User: The target is an acyl-CoA thioesterase from Paracoccaceae.

Target sequence: MNDANWPGPDSRPAILTVARPAEAGRGNTVFGGWIMAQFDHAAGRAGRGIAGQCVIRAVQEMQFHAALPVGSDFAVHAREISRGRTSFTLELVGLANPDHAPVLIATARFIMVAIDEQGGPRALVA

Starting binder: SIEERVFYFPNPSGKEAKAPVKVERDGDSVLVRLLLENVPASLQAEAMEKVYGFLNDPVERIRRSN

In silico complex, binder last:
Amino acid sequence: MNDANWPGPDSRPAILTVARPAEAGRGNTVFGGWIMAQFDHAAGRAGRGIAGQCVIRAVQEMQFHAALPVGSDFAVHAREISRGRTSFTLELVGLANPDHAPVLIATARFIMVAIDEQGGPRALVA
Amino acid sequence: SIEERVFYFPNPSGKEAKAPVKVERDGDSVLVRLLLENVPASLQAEAMEKVYGFLNDPVERIRRSN
Repeated sequence: MNDANWPGPDSRPAILTVARPAEAGRGNTVFGGWIMAQFDHAAGRAGRGIAGQCVIRAVQEMQFHAALPVGSDFAVHAREISRGRTSFTLELVGLANPDHAPVLIATARFIMVAIDEQGGPRALVA
Repeated sequence: SIEERVFYFPNPSGKEAKAPVKVERDGDSVLVRLLLENVPASLQAEAMEKVYGFLNDPVERIRRSN
């Protein structure tokens, strides 16, 4: 399955940034809230490309696998793995130092809902 | 279940707008779940900012206790 190879060396992340000292908690480790904020931003970018205007309904599960050291490059990849009538699920992966010995920091599934101009649910285009 | 919080928001529609969040150990990792209930799109950014603030210490604390 393509799932076993994603994200691969040629995958483009939705977010690529650097974890600055202001984002750290104790022990020079980046706050979990900051990491989730990057996932949120990645979901918004990917979701707009997939469905236009959308919102987060749920973080179905987000797992933090390893600490993210301050100063690390941080990349968040996102892809659609399923869809219903108005909702779609994104799989997200956060990697430290993606260009050199990348480390898996966090993974998640976000439930997204496409919305109309009034903020109500909007049917996805098949 | 190690740490839970529910955030509430004003909702002109009269429906209770809330964001339950749960942080717990899952083996050697930390698991977070969040649901945005009746939160209008205009308030999503505010809701997520509150969730981020809540997560900062509990995620690290739970992971270190492994």

Model: Every structure and effect on binding here is computed by a structure prediction model, not measured.

User: What happens with A41W, Y52R and L55S in the binder's helix?

Model: This candidate is predicted to bind far worse. Y52 lay against target G33, M36, A37 and D40, hydrogen bonding to D40; arginine keeps only G33 and A37. Serine merely grazes target M36, where leucine sat firmly. W41 gains contact with target V55, I115 and G119, but the lost hydrophobic cover probably matters more.

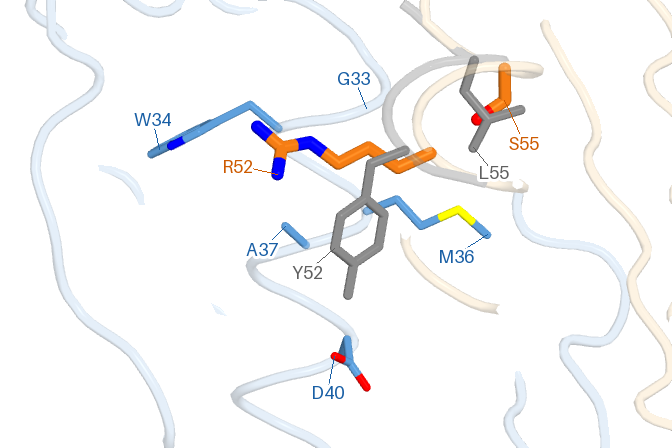
Y52R and L55S near target G33, M36 and D40, with old side chains gray, new ones orange and target residues blue. In every panel, a dashed line is a polar contact in that particular model; some don't hold up in repeat predictions, and the text doesn't count them.

User: And L35I in the binder's strand, with L55A?

Model: The pair is predicted to be strongly deleterious. Either residue at 35 only skims target R57 and A58. A55 still reaches target M36, but binder V51 loses it, suggesting that alanine is too small to support this hydrophobic cluster.

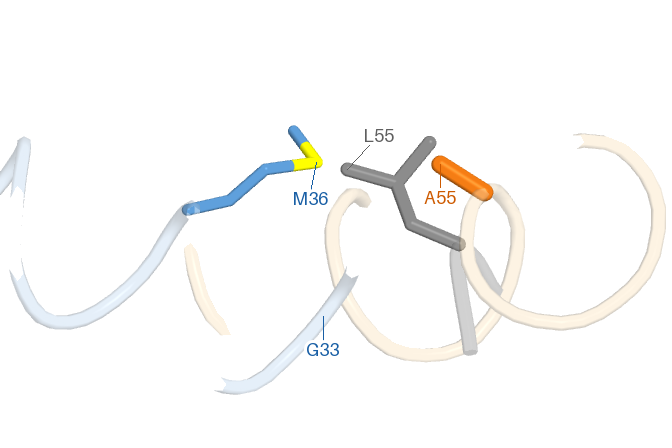
L55A beside target G33 and M36.

User: What about Y52L and N56I?

Model: Predicted binding is much worse. L52 keeps target M36 and A37 but loses G33 and D40. I56 still meets target F31, yet its side chain cannot make asparagine's hydrogen bond to the target's G33 backbone. Either loss could be responsible.

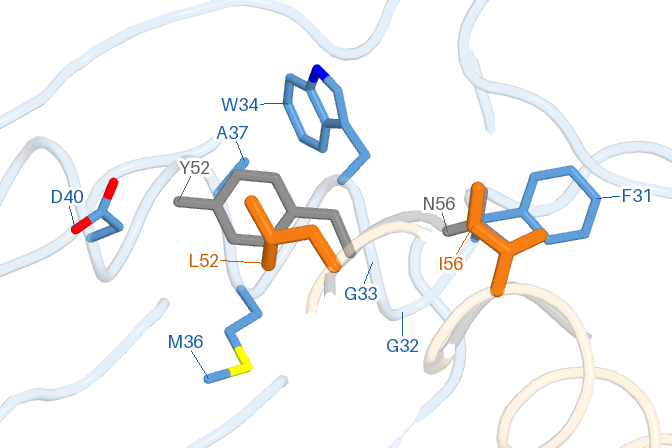
Y52L and N56I near target F31, G33, M36 and D40.

User: How do L36F and L55D fare?

Model: They are predicted to be highly damaging. On the strand, F36 preserves the contact with target I56 and the backbone pairing with target R57. D55 loses target M36, and a charge beside that greasy side chain is the likelier problem.

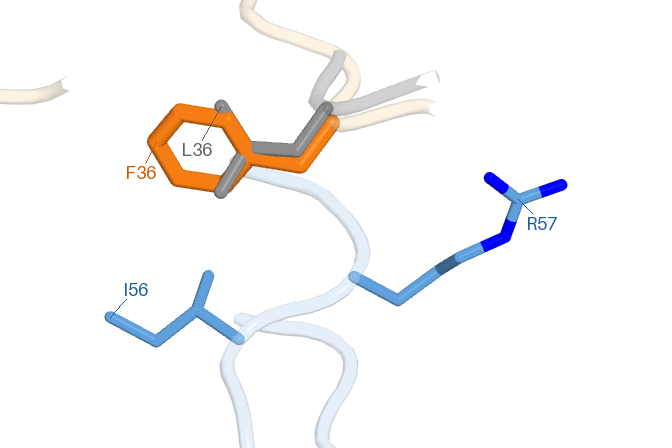
L36F beside target I56 and R57.

User: Suppose the changes are L35I, Q44K and E60Y.

Model: That candidate is predicted to bind worse. Q44, in the helix, rested against target V55 and I56 and hydrogen bonded to the I56 backbone. Lysine retains the bond and V55, but no longer nestles against I56. Y60 loses glutamate's faint contact with target R26 and T29, while position 35 stays peripheral.

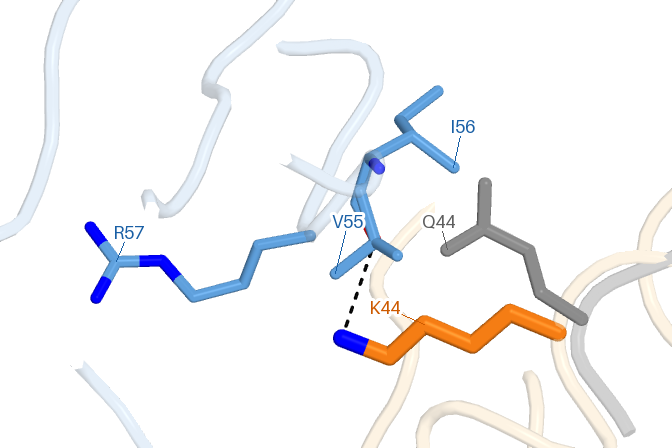
Q44K near target V55, I56 and R57.

User: What do S29G, Q44Y and N56I do?

Model: A large deleterious effect is predicted. Y44 holds target V55 but gives up I56 and its hydrogen bond. Binder I56 loses both target F31 and the bond to G33, and G29 just brushes target F64. Losing polar anchors at separate points along the helix may explain it.

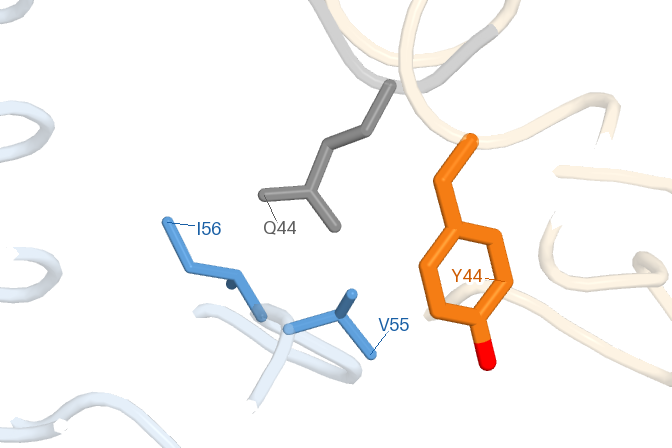
Q44Y beside target V55 and I56.

User: And L31A with Y52F?

Model: These changes are predicted to be beneficial, and this becomes the working design. F52 covers the same target patch as tyrosine, so the hydrogen bond to D40 appears dispensable. On the strand, A31 withdraws from target E61 and binder R33 moves against it, perhaps because there is now room for these opposite charges to meet.

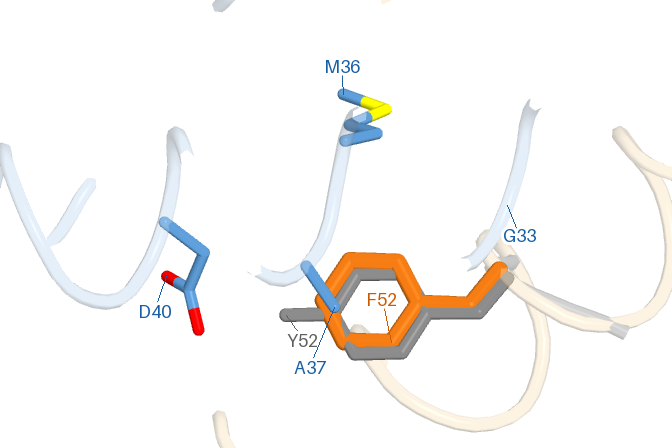
Y52F against target G33, M36, A37 and D40.

User: On that design, what about D28R, N56A and R63K?

Model: The candidate is predicted to bind worse. A56 keeps target F31 but loses the bond to G33. K63 shifts from target A67 to T29, and loop residue 28 remains marginal. Binder D26 and S29 also lose their hydrogen bonds to target Q63, so the cost may be shared.

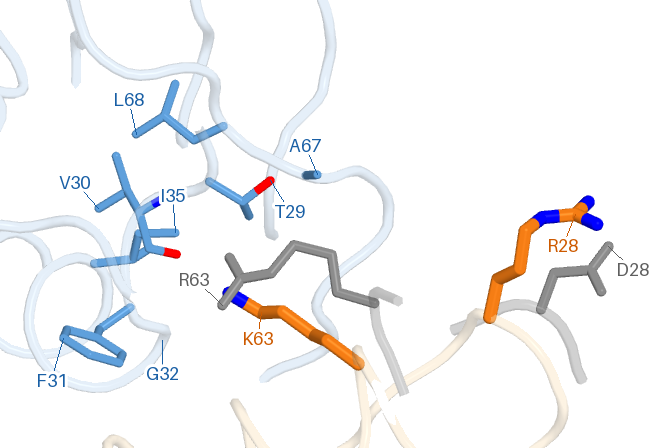
R63K and D28R, with target T29, F31 and A67.

User: How about F52I and N56H?

Model: They are predicted to be neutral, so the working design stands. I52 covers target G33, M36 and A37, while binder M48 takes over the contact with D40. H56 trades the hydrogen bond for a close fit against target F31 and G33, which may compensate.

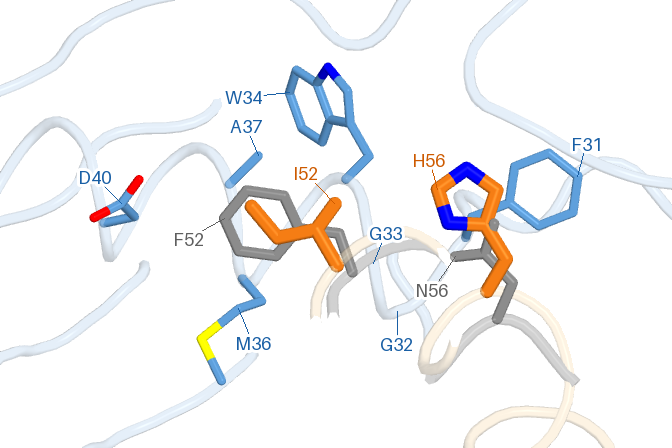
F52I and N56H near target F31, G33, M36 and A37.

User: What is the effect of Q44F and L55T?

Model: The prediction is far worse binding. F44 keeps target V55 but loses I56, including the hydrogen bond. Threonine, shorter and more polar than leucine, only skirts target G32, G33 and M36, probably leaving that patch poorly covered.

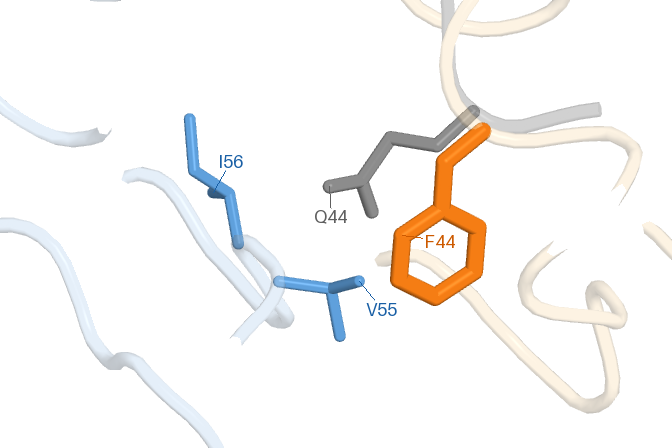
Q44F beside target V55 and I56.

User: And L35N, Q44R and E60D?

Model: This combination is predicted to be deleterious. Like lysine, R44 keeps target V55 and the backbone bond but loosens against I56. N35 stays peripheral, and D60 slips away from target R26. Binder D26 and S29 again lose target Q63, and no single cause stands out.

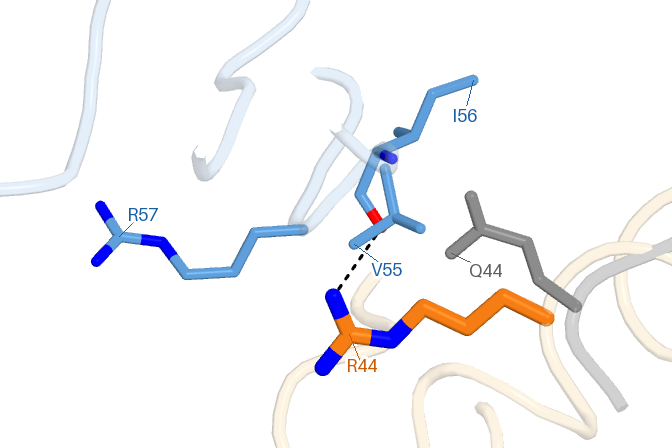
Q44R near target V55, I56 and R57.

User: What about L55D with R63W?

Model: These are predicted to be severely damaging. W63 moves from target A67 to A66, and D55 again has no stable partner. Both candidates with aspartate here fare very poorly, which points to the lost hydrophobic contact with target M36.

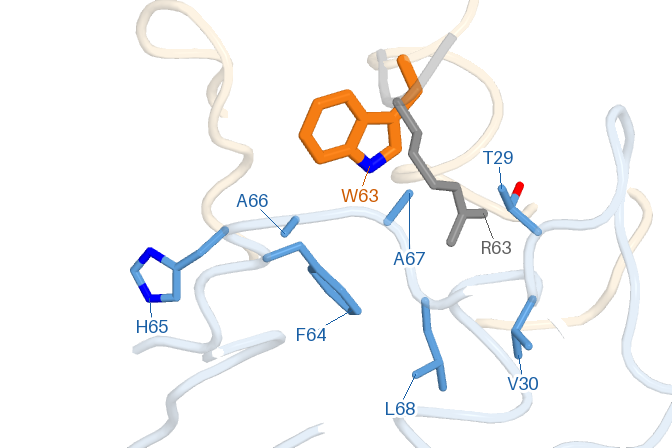
R63W near target F64, A66 and A67.

User: What happens with R33M and L34G in the strand?

Model: The candidate is predicted to bind much worse, and the model cannot place it reliably, so its contacts are unknown. R33 formed a salt bridge with target E61, while L34 met target V59 through both backbone and side chain. Methionine removes the charge, and flexible glycine may weaken the strand pairing.

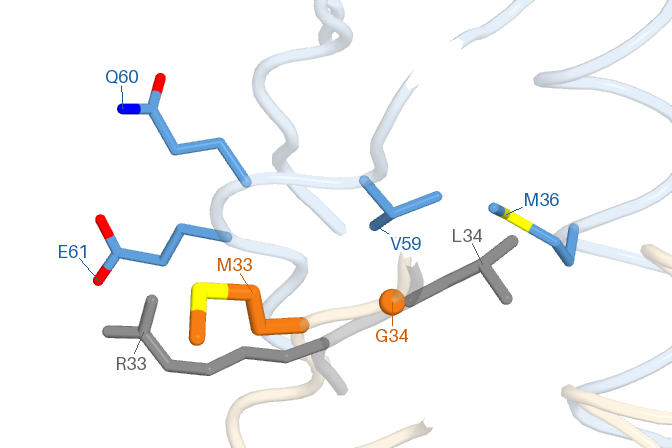
L34G and R33M, with target V59, Q60 and E61.

User: How do A31L, A41P and F52Y compare?

Model: Worse binding is predicted. The reversions restore the Y52 hydrogen bond to target D40 and put L31 back against target E61, which binder R33 no longer lies against. P41 meets target V55, I115 and G119 more closely than alanine did, but these added contacts bring no net benefit.

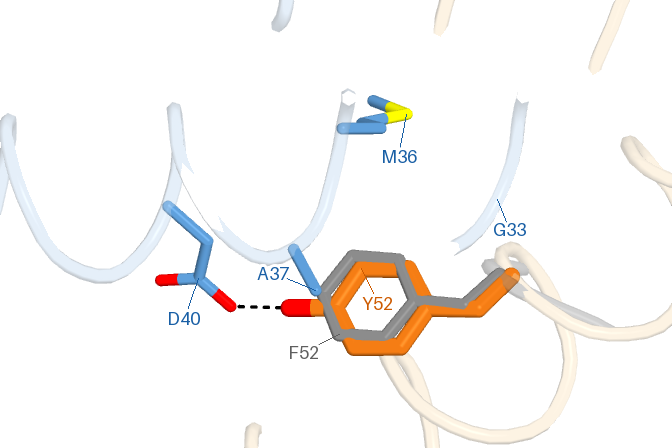
F52Y against target G33, M36, A37 and D40.

User: And Q44T with R63L?

Model: Together they are predicted to be advantageous, giving a new working design. T44 keeps target V55 without the hydrogen bond to I56, so that bond is not essential. L63 retains target A67, a nonpolar neighbor that may suit leucine better than arginine. Binder A41 also settles against target G119, though neither change can be credited alone.

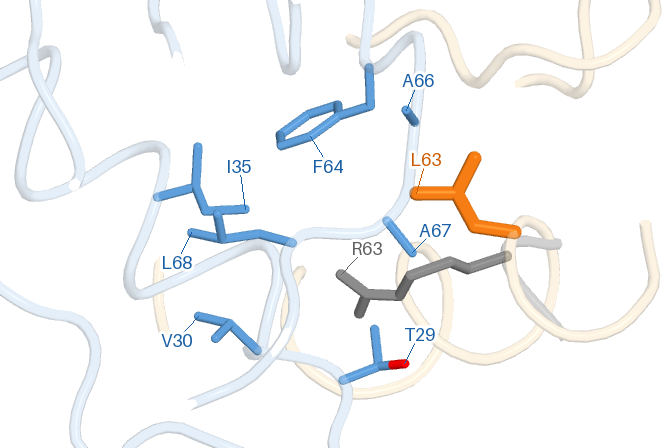
R63L near target F64, A66 and A67.

User: From there, what do R25K and A45G do?

Model: They are predicted to be tolerated, with no real gain, and are not kept. Neither the strand position 25 nor the helix position 45 engages the target before or after, which probably explains the indifference.

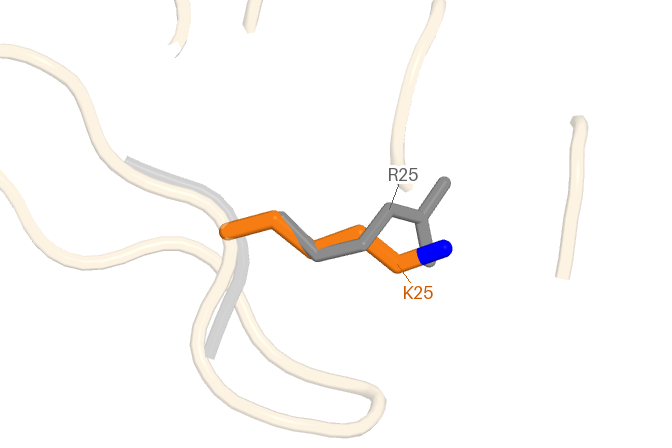
R25K, with no target residue close enough to be drawn.

User: What about L35V and E60D?

Model: The predicted effect is neutral, leaving the working design unchanged. V35, like leucine, only skims the target strand. D60 exchanges glutamate's close contact with target T29 for a hydrogen bond to it, apparently an even trade.

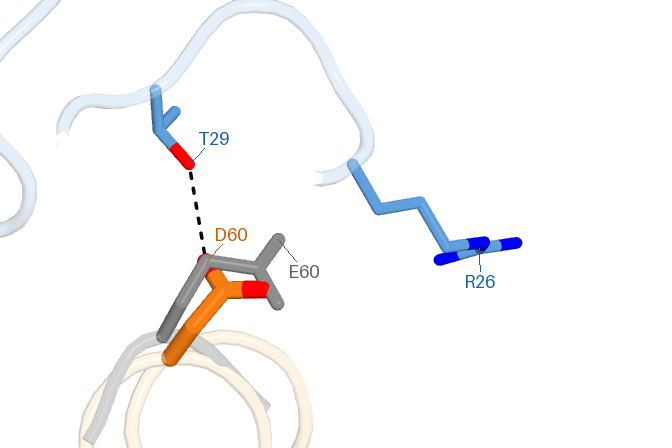
E60D near target R26 and T29.

User: How does a candidate with V51I, F52L and D57S do?

Model: It is predicted to bind worse. I51 loses target M36, as does binder L55, and L52 gives up target G33 and D40. S57 drops a faint contact with target F31. The helix seems to sit less snugly over the hydrophobic patch.

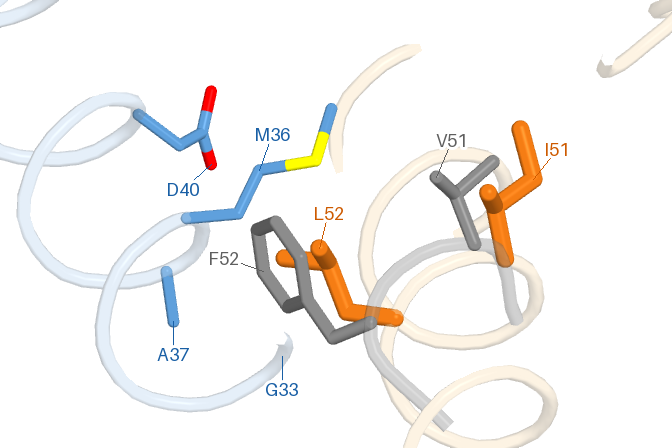
F52L and V51I near target G33, M36 and D40.

User: And L55I, E60D and R64H?

Model: This candidate is predicted to bind better and becomes the working design. I55 extends leucine's contact with target M36 to G32, G33 and F64. R64 crowded the like charge of target R26, whereas H64 hydrogen bonds to the R26 backbone and to T29. D60 now meets target F31 and forms a salt bridge with R26. E60D brought no gain in earlier combinations, so it may depend on removing the neighboring arginine.

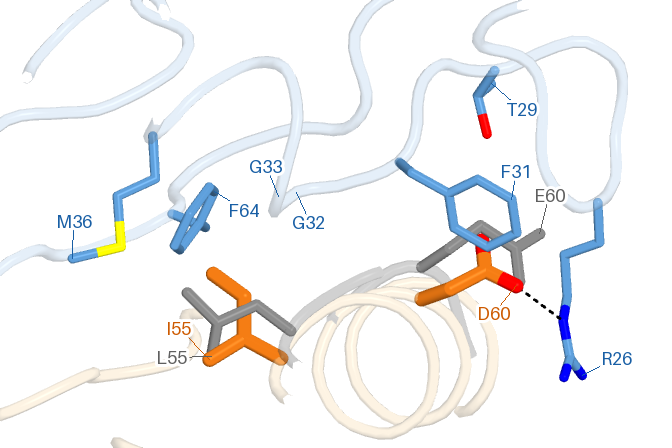
L55I and E60D near target R26, F31, M36 and F64.

User: Which design is best overall, and what does this target want?

Model: The best carries L31A, Q44T, Y52F, L55I, E60D, R63L and R64H. It is predicted to bind far better than the start, with a confidently modelled interface.

Final binder: SIEERVFYFPNPSGKEAKAPVKVERDGDSVAVRLLLENVPASLTAEAMEKVFGFINDPVDRILHSN

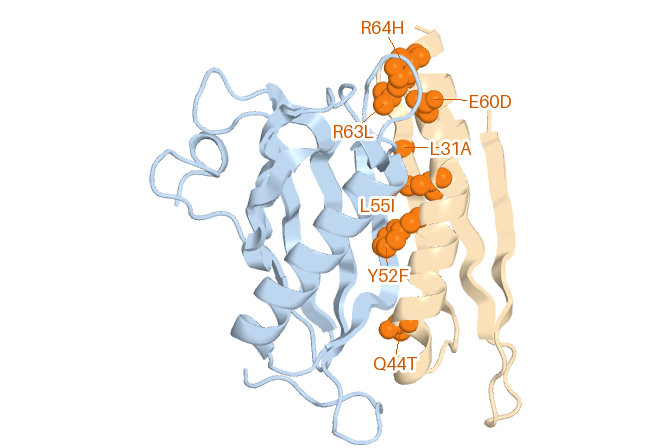
The final complex, with the target pale blue, the binder pale orange and side chains that differ from the start as orange spheres.

The predictions favor a binder strand that pairs through V30, V32, L34 and L36 with the target strand from R57 to F64. R33 faces target E61, with a small residue at 31 beside it, and D26 and S29 hydrogen bond to target Q63.

On the helix, they favor hydrophobic cover around target M36: valine at 51, phenylalanine at 52, and isoleucine or leucine at 55. Position 56 suits asparagine or histidine against target F31 and G33, and position 44 suits threonine or glutamine against target V55. Farther along, leucine at 63 meets target F64, while aspartate at 60 and histidine at 64 complement target R26.

Most changes come in combination, so individual preferences remain inferences. The clearest predicted warning is against small, polar or charged residues at 55. The predictions also argue against aromatic or long basic side chains at 44, leucine or arginine at 52, a positive charge beside target R26, and replacing the R33 and L34 pair with methionine and glycine.